# Side-chain swaps in a nanobody against a Bacillota aldolase

The nanobody covered a patch of loops, strands and helix ends on 2-dehydro-3-deoxy-6-phosphogalactonate aldolase from Bacillota, where hydrophobic side chains lay among polar and charged ones. All complexes were modelled, and the binding outcomes drawn from them were predictions, not measurements.

Target sequence: MKDFSKVTVILRGYNYDETRTVMEALVQSNIRAVEITLNTEGALEIIEKISKEYGDRVSVGAGTVKNLDDAKKAIKAGATFILTPIVVEKEVIDECKKNNVVSVVGAMSPTEVWWCYENGADIVKVFPAKSCGTSYIKDIKAPLGNIPIMAVGGVSKDNAKEFIKNGADYLGIGSSLFNKEDIVNKDIESLVKTLKELEKEIE

Starting nanobody: QVQLVESGGGLVQPGRSLRLSCAASGYLSGILSWAWYRQAPGKQRELVASINVFRRTNYADSVKGRFTISRDNGKNTVYLQMNSLKPEDTAVYYCNVNGKEYWGQGTQVTVSS

Backbone model:
Amino acid sequence: MKDFSKVTVILRGYNYDETRTVMEALVQSNIRAVEITLNTEGALEIIEKISKEYGDRVSVGAGTVKNLDDAKKAIKAGATFILTPIVVEKEVIDECKKNNVVSVVGAMSPTEVWWCYENGADIVKVFPAKSCGTSYIKDIKAPLGNIPIMAVGGVSKDNAKEFIKNGADYLGIGSSLFNKEDIVNKDIESLVKTLKELEKEIE
Amino acid sequence: QVQLVESGGGLVQPGRSLRLSCAASGYLSGILSWAWYRQAPGKQRELVASINVFRRTNYADSVKGRFTISRDNGKNTVYLQMNSLKPEDTAVYYCNVNGKEYWGQGTQVTVSS
């Protein structure tokens, strides 16, 4: 049994074939979480197909979940975790718990982080993390304690290690991690190499 | 192919205790949460308790203070300690991982005088 991946790869605007290409690389790595953003065309269908094909090997989640309706649709499509860009209503967190789906709830200020944690969010997403700076999460955790935090927004290979050093438990990294041509040309070997380089950087 | 095997159910008198176990086998990656659900005859399956990898727990209001969910560290096993059992706890109990559609046969708990 393997715990949740340190890194979640965020795919915005990728079609099924492109998403599947990324999945073929993820299964050859230790990076085993993908978020498909709901503002992606056909997102729910993509989540459903990818979850059926890869869900035992990669955690398939939904991003850009803003409200209860979004959460219900994503869960029905097969998402096993959700990311929100904002502090959502408690009903969203409760819906996730009802369905044994993990909630990664967006927050920025200490009050928002505490509210999310206190109201049952499994992970608090600090977003946009780069704008807050790499030491921000350490500063939040000092008075609030060991809250599970995912750093998202402007996180890259270049700053990933520093975010982890300063208290990020998880990272959300956008598809700019990859060379887009490698996805289009189905160059799985190059995608795997990129993932392995990131793994080594954050060891 | 993930397999979930529930055990530990039985017939007990009100006020007594049971401990349920769930063993998972097969390849399973990215586990964030384990849960126990129950389904009484003619009712929908409902969440009873969950525990995530950070050991945070969640309980249905009807079982708070009586049931305790736990995990065995480093093993694919989750437990439900059920104390002060009531007739309304009578159901088939199922475990679940990450909300996936992997359902075993469940284990029957019957609380009756």

Numbering runs sequentially along each chain, following no antibody scheme. Initially, binder L32 in CDR1 rested on target F4, F81 and V102, while CDR2 lay over target Y117, D122 and Y170. Binder S33, A35, Y37, N96 and G99 gathered around target N100.

(1) Taken alone, L32->K was predicted to bind far less tightly than the starting design. The leucine had covered target F4, F81 and V102, whereas the lysine mutant could not be placed reliably. A charge probably suited this hydrophobic patch poorly.

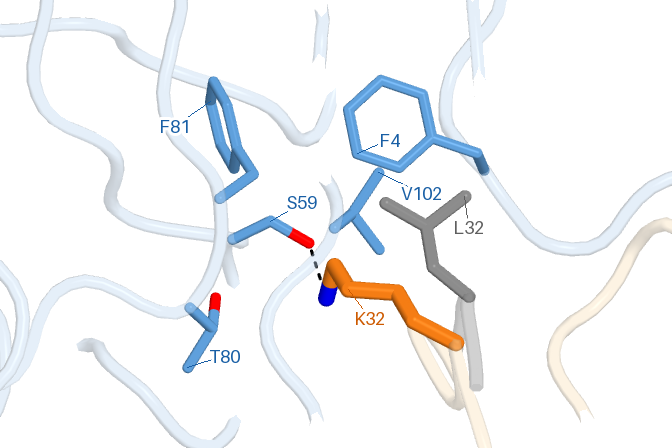
L32->K beside target F4, F81 and V102, with the old side chain gray, the new one orange and target residues blue. In every panel, a dashed line is a polar contact in that particular model; the description keeps to bonds found in a majority of the models.

(2) With A35->Y adopted, the target was expected to be held far more weakly. The small CDR1 alanine had sat against target N100, and no dependable complex emerged with tyrosine, perhaps because the ring lacked room.

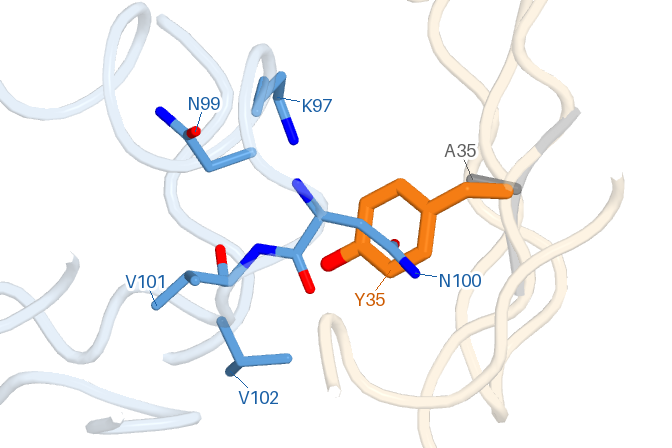
A35->Y near target N99, N100 and V101, with the mutant laid onto the earlier pose.

(3) By the model's reckoning, L32->S/F54->L was a weaker binder than the starting design. Serine kept none of the hydrophobic contacts of L32, and L54 retained target D122 and I123 but lost Y170. The binder shifted, and its S33 and A35 lost their contacts with target N100. Neither swap was tested separately here.

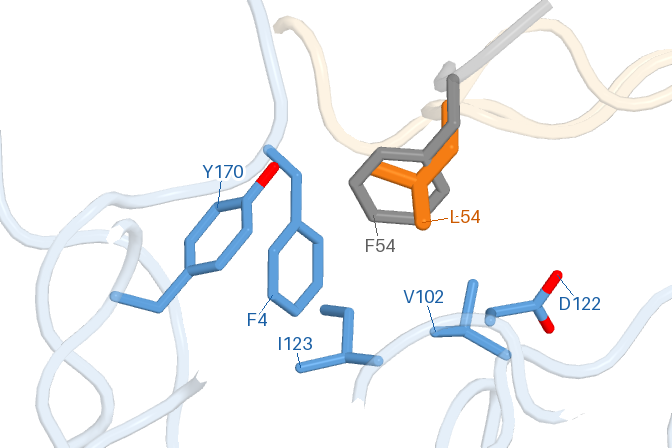
F54->L near target D122, I123 and Y170, with the old binder laid onto the new pose.

(4) Taken together, S33->H/W34->M/F54->W/N98->Y gave far weaker predicted binding, without a credible pose. Binder S33 had hydrogen-bonded to target N100, which W34 only grazed, while F54 had met target D122, I123 and Y170, and N98 target T80. Three larger side chains may have crowded the interface.

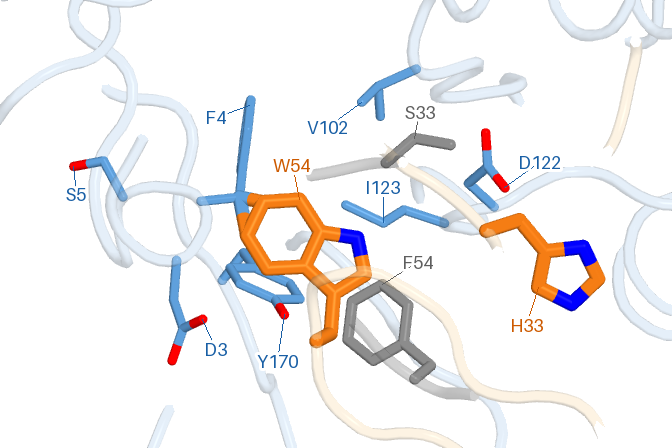
F54->W and S33->H with target F4, V102, D122 and Y170.

(5) Adopting G30->F/I31->L/A35->R/R56->L was predicted to loosen the hold greatly, and the mutant's placement was uncertain. Binder G30 and I31 had hardly touched the target, but R56 had hydrogen-bonded to the backbone of target Y117 and A121, as a leucine side chain cannot. Bulk at binder position 35 was again a possible cause.

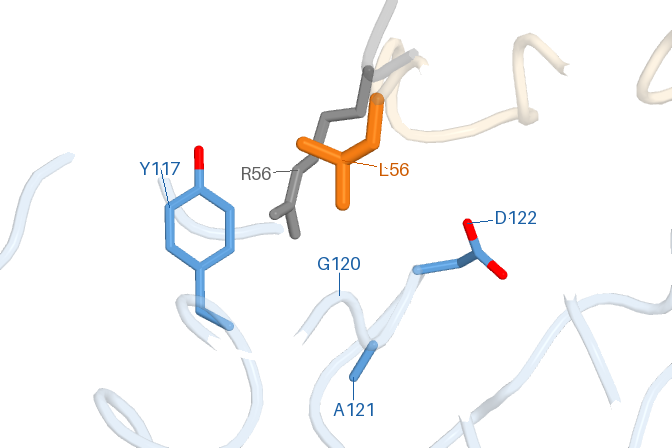
R56->L near target Y117, A121 and D122, with the mutant laid onto the earlier pose.

(6) The model rated L28->I a stronger binder than the start, making it the best design so far. Either side chain merely brushed target D56, so direct contacts did not explain the gain. The pose shifted, however: binder S29 hydrogen-bonded to target R32, G30 paired backbones with target D56, and R56 formed a salt bridge with target D122. Some contacts with target K98 and N100 were lost.

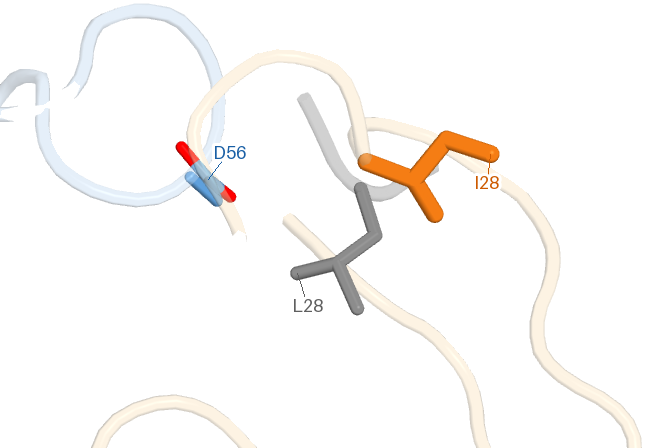
L28->I beside target D56.

(7) Taken as a pair, S29->D/F54->L was predicted to bind more tightly than the best design so far, and was carried forward. Aspartate replaced a hydrogen bond to target R32 with a salt bridge. The smaller L54 gave up target F4, V102 and Y170, while neighbouring V53 settled onto target D3 and F4.

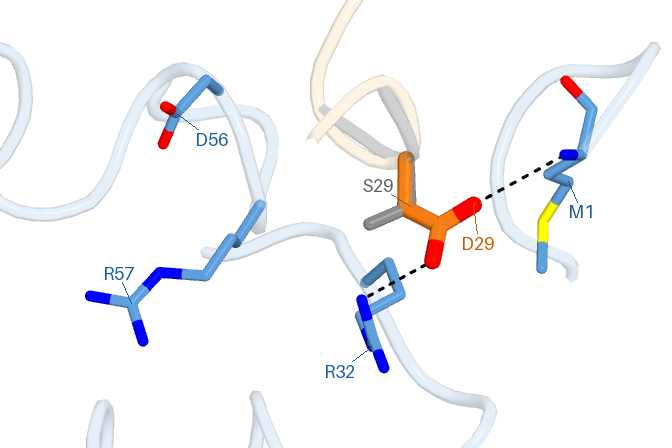
S29->D among target R32, D56 and R57.

(8) With the reversion D29->S, the target was expected to be held far more weakly. Serine bonded to the backbone of target D56 and R57, but the salt bridge disappeared, as did the bond from binder G30 to target S59. This suggested that aspartate, rather than L54, had supplied the preceding gain, and D29 stayed.

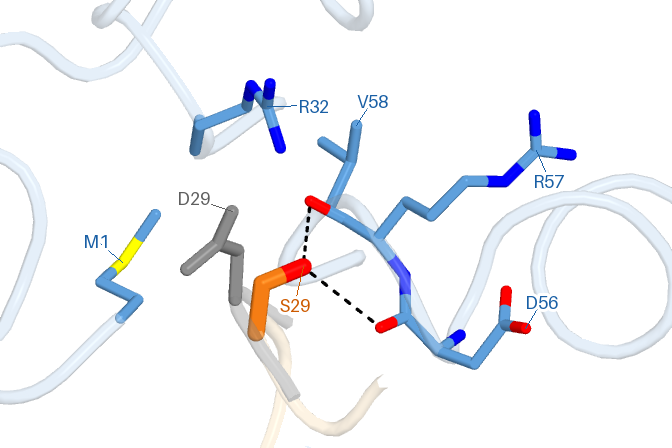
D29->S among target R32, D56 and R57.

(9) By the model's reckoning, E101->R made a stronger binder, and it was kept. The CDR3 glutamate had no lasting contact, whereas arginine hydrogen-bonded to target S51 and lay against S51 and K52. Its length probably brought this helix within reach. Binder A35 and Y37 also recovered contacts with target N100 and K98, respectively.

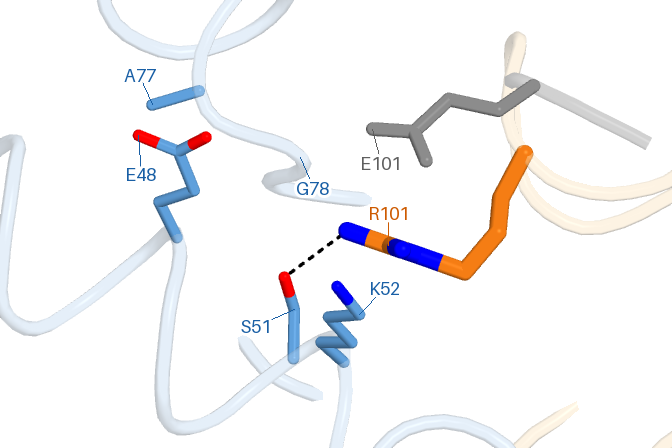
E101->R near target E48, S51 and K52, with the old binder laid onto the new pose.

(10) Taken as a whole, I28->V/D29->N/G30->I/R101->Y was predicted to bind more tightly, and became the best design so far. V28 gained a backbone bond to target D56. N29 traded the salt bridge for hydrogen bonds to target S59 and the R32 backbone, and I30 exchanged glycine's backbone bonds for packing against target M1, K2 and D3. Y101 kept arginine's partners and added target G78 and the E48 backbone, while binder K100 formed a salt bridge with target E48. No single swap could be credited.

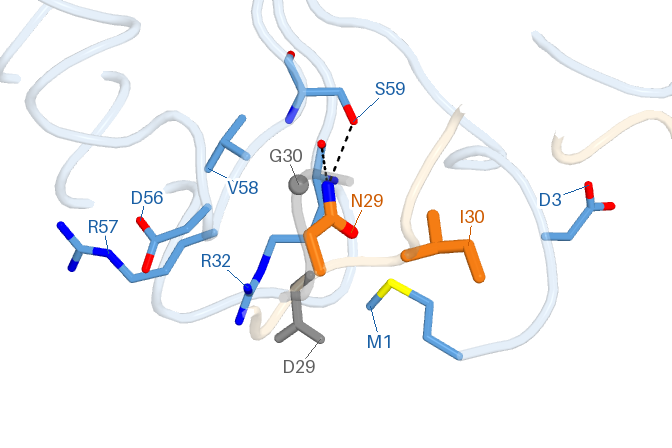
D29->N and G30->I with target M1, D3, R32, D56 and S59.

(11) Adopting Y27->F/N29->D/V53->I/N98->Y was expected to weaken the hold greatly. Lacking a hydroxyl, F27 lost the bond to the backbone of target G55. D29 lost asparagine's hydrogen bonds without regaining its salt bridge, so its earlier value apparently depended on the surrounding loop. I53 lost target F4, while Y98 still touched target T80.

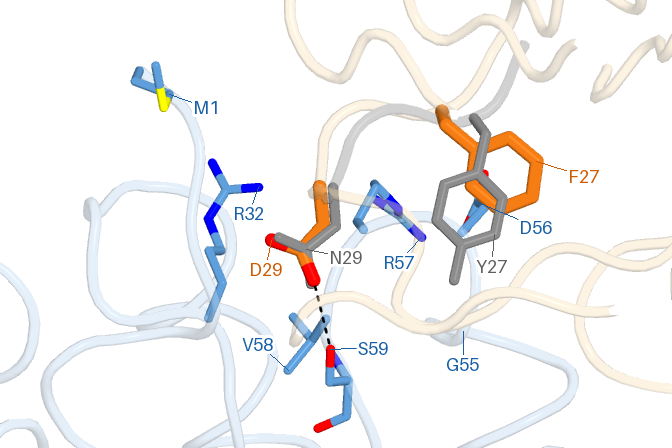
N29->D and Y27->F with target R32, G55, D56 and S59.

(12) The model judged N29->E/I30->Q/N52->Y/Y102->K a far weaker binder and found no convincing pose. Besides altering two well-connected CDR1 residues, the swaps removed side chains that had hydrogen-bonded to target D122 (binder N52) and the backbone of target D56 (binder Y102). Their separate costs were unknown.

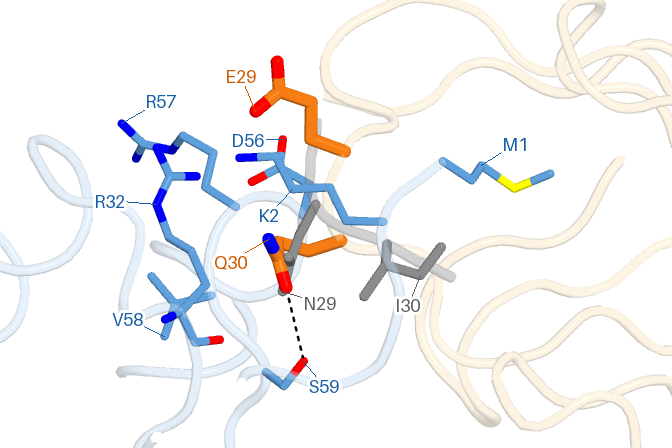
I30->Q and N29->E with target M1, K2, R32 and D56.

(13) Taken together, I30->L/L54->P/N58->G/N96->I gave far weaker predicted binding and an unresolved interface. The original residues had touched target M1, I123, K97 and N100, respectively. Proline and glycine might have disturbed CDR2, and isoleucine could not reproduce the hydrogen bond of binder N96.

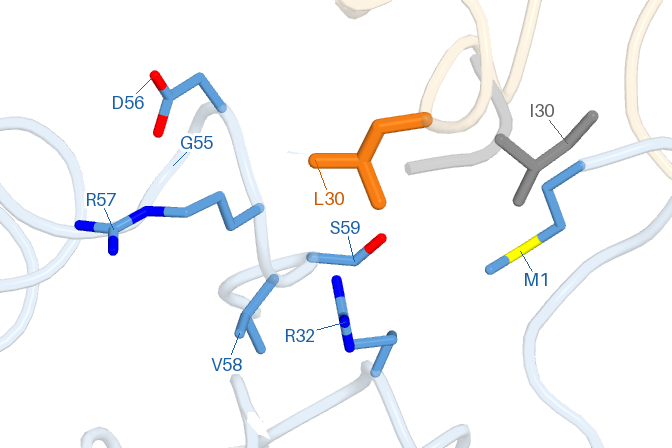
I30->L near target M1, R32 and D56.

(14) With G26->Q/S50->E adopted, the target was expected to be held far more weakly, and no trustworthy pose emerged. Binder G26 had only skimmed target D56, and S50 target N100, so lost contacts explained little. Possibly a longer, charged side chain did not fit beside target N100.

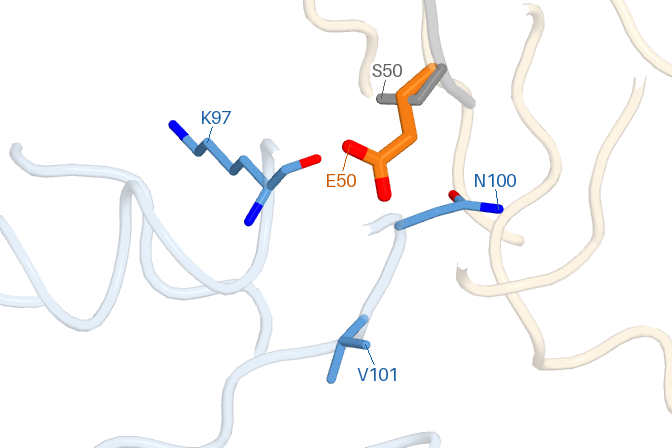
S50->E near target K97, N100 and V101, with the mutant laid onto the earlier pose.

(15) By the model's reckoning, N96->P was a far weaker binder than the best design so far. Asparagine had hydrogen-bonded to target N100, whereas proline made no stable contact. Binder S33, A35 and Y37 also lost contacts with target N100 or K98, although S33 found a new bond. Both the missing amide and proline's backbone constraint may have contributed.

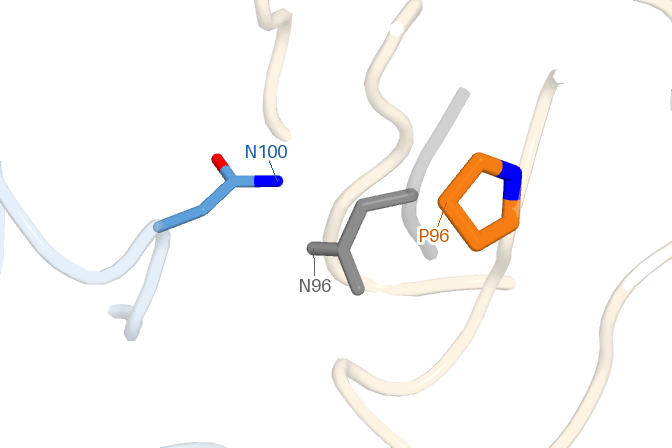
N96->P beside target N100.

(16) Taken as a pair, L32->F/L54->V was predicted to bind far less tightly. F32 lost target F81, and the shorter V54 kept only target P148, giving up D122, I123 and Y170. Binder Y27 and V28 also lost bonds to target G55 and D56. Shape seemed to matter as well as hydrophobicity.

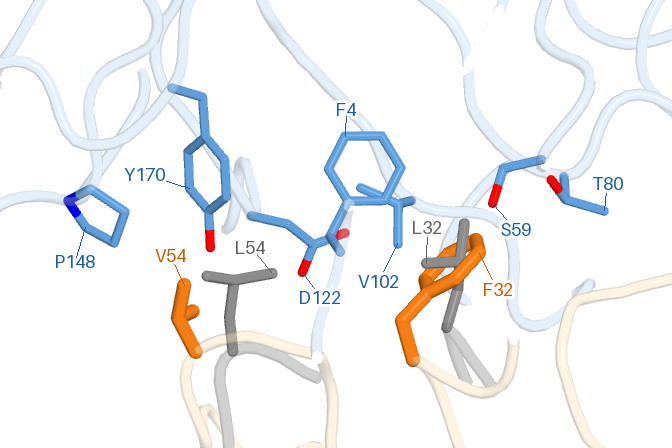
L32->F and L54->V with target F4, V102, P148 and Y170.

The best design overall was mutant 10, predicted to bind far better than the start, from which it differed by L28->V/S29->N/G30->I/F54->L/E101->Y.

Final nanobody: QVQLVESGGGLVQPGRSLRLSCAASGYVNIILSWAWYRQAPGKQRELVASINVLRRTNYADSVKGRFTISRDNGKNTVYLQMNSLKPEDTAVYYCNVNGKYYWGQGTQVTVSS

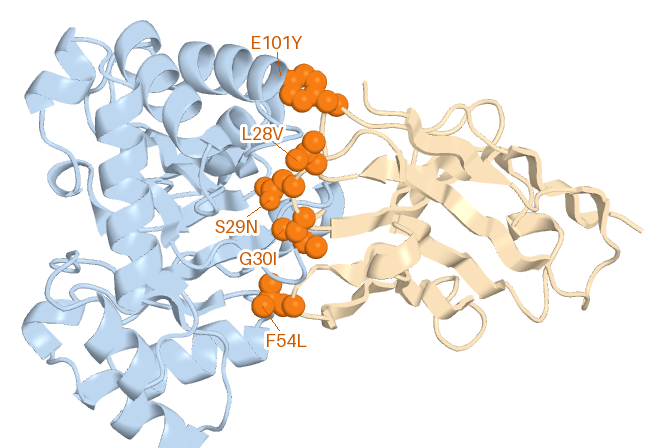
The final complex, with the target pale blue, the binder pale orange and side chains differing from the start as orange spheres.

The predictions favored leucine at binder position 32 against target F4, F81 and V102, together with a small A35 and a hydrogen-bonding N96 beside target N100, which binder S33 and Y37 also engaged. At binder position 101, they favored a long hydrogen-bond donor, arginine or tyrosine, reaching target S51. Binder position 29 did best with a polar partner for target R32, aspartate or asparagine according to its neighbours.

Evidence from combined swaps more tentatively favored binder Y27, V28 and I30 along the target's D56 loop and N-terminus, and binder N52, L54 and R56 around target D122. The changes the model disfavored most clearly in the binder were lysine at 32, bulk at 35 and proline at 96.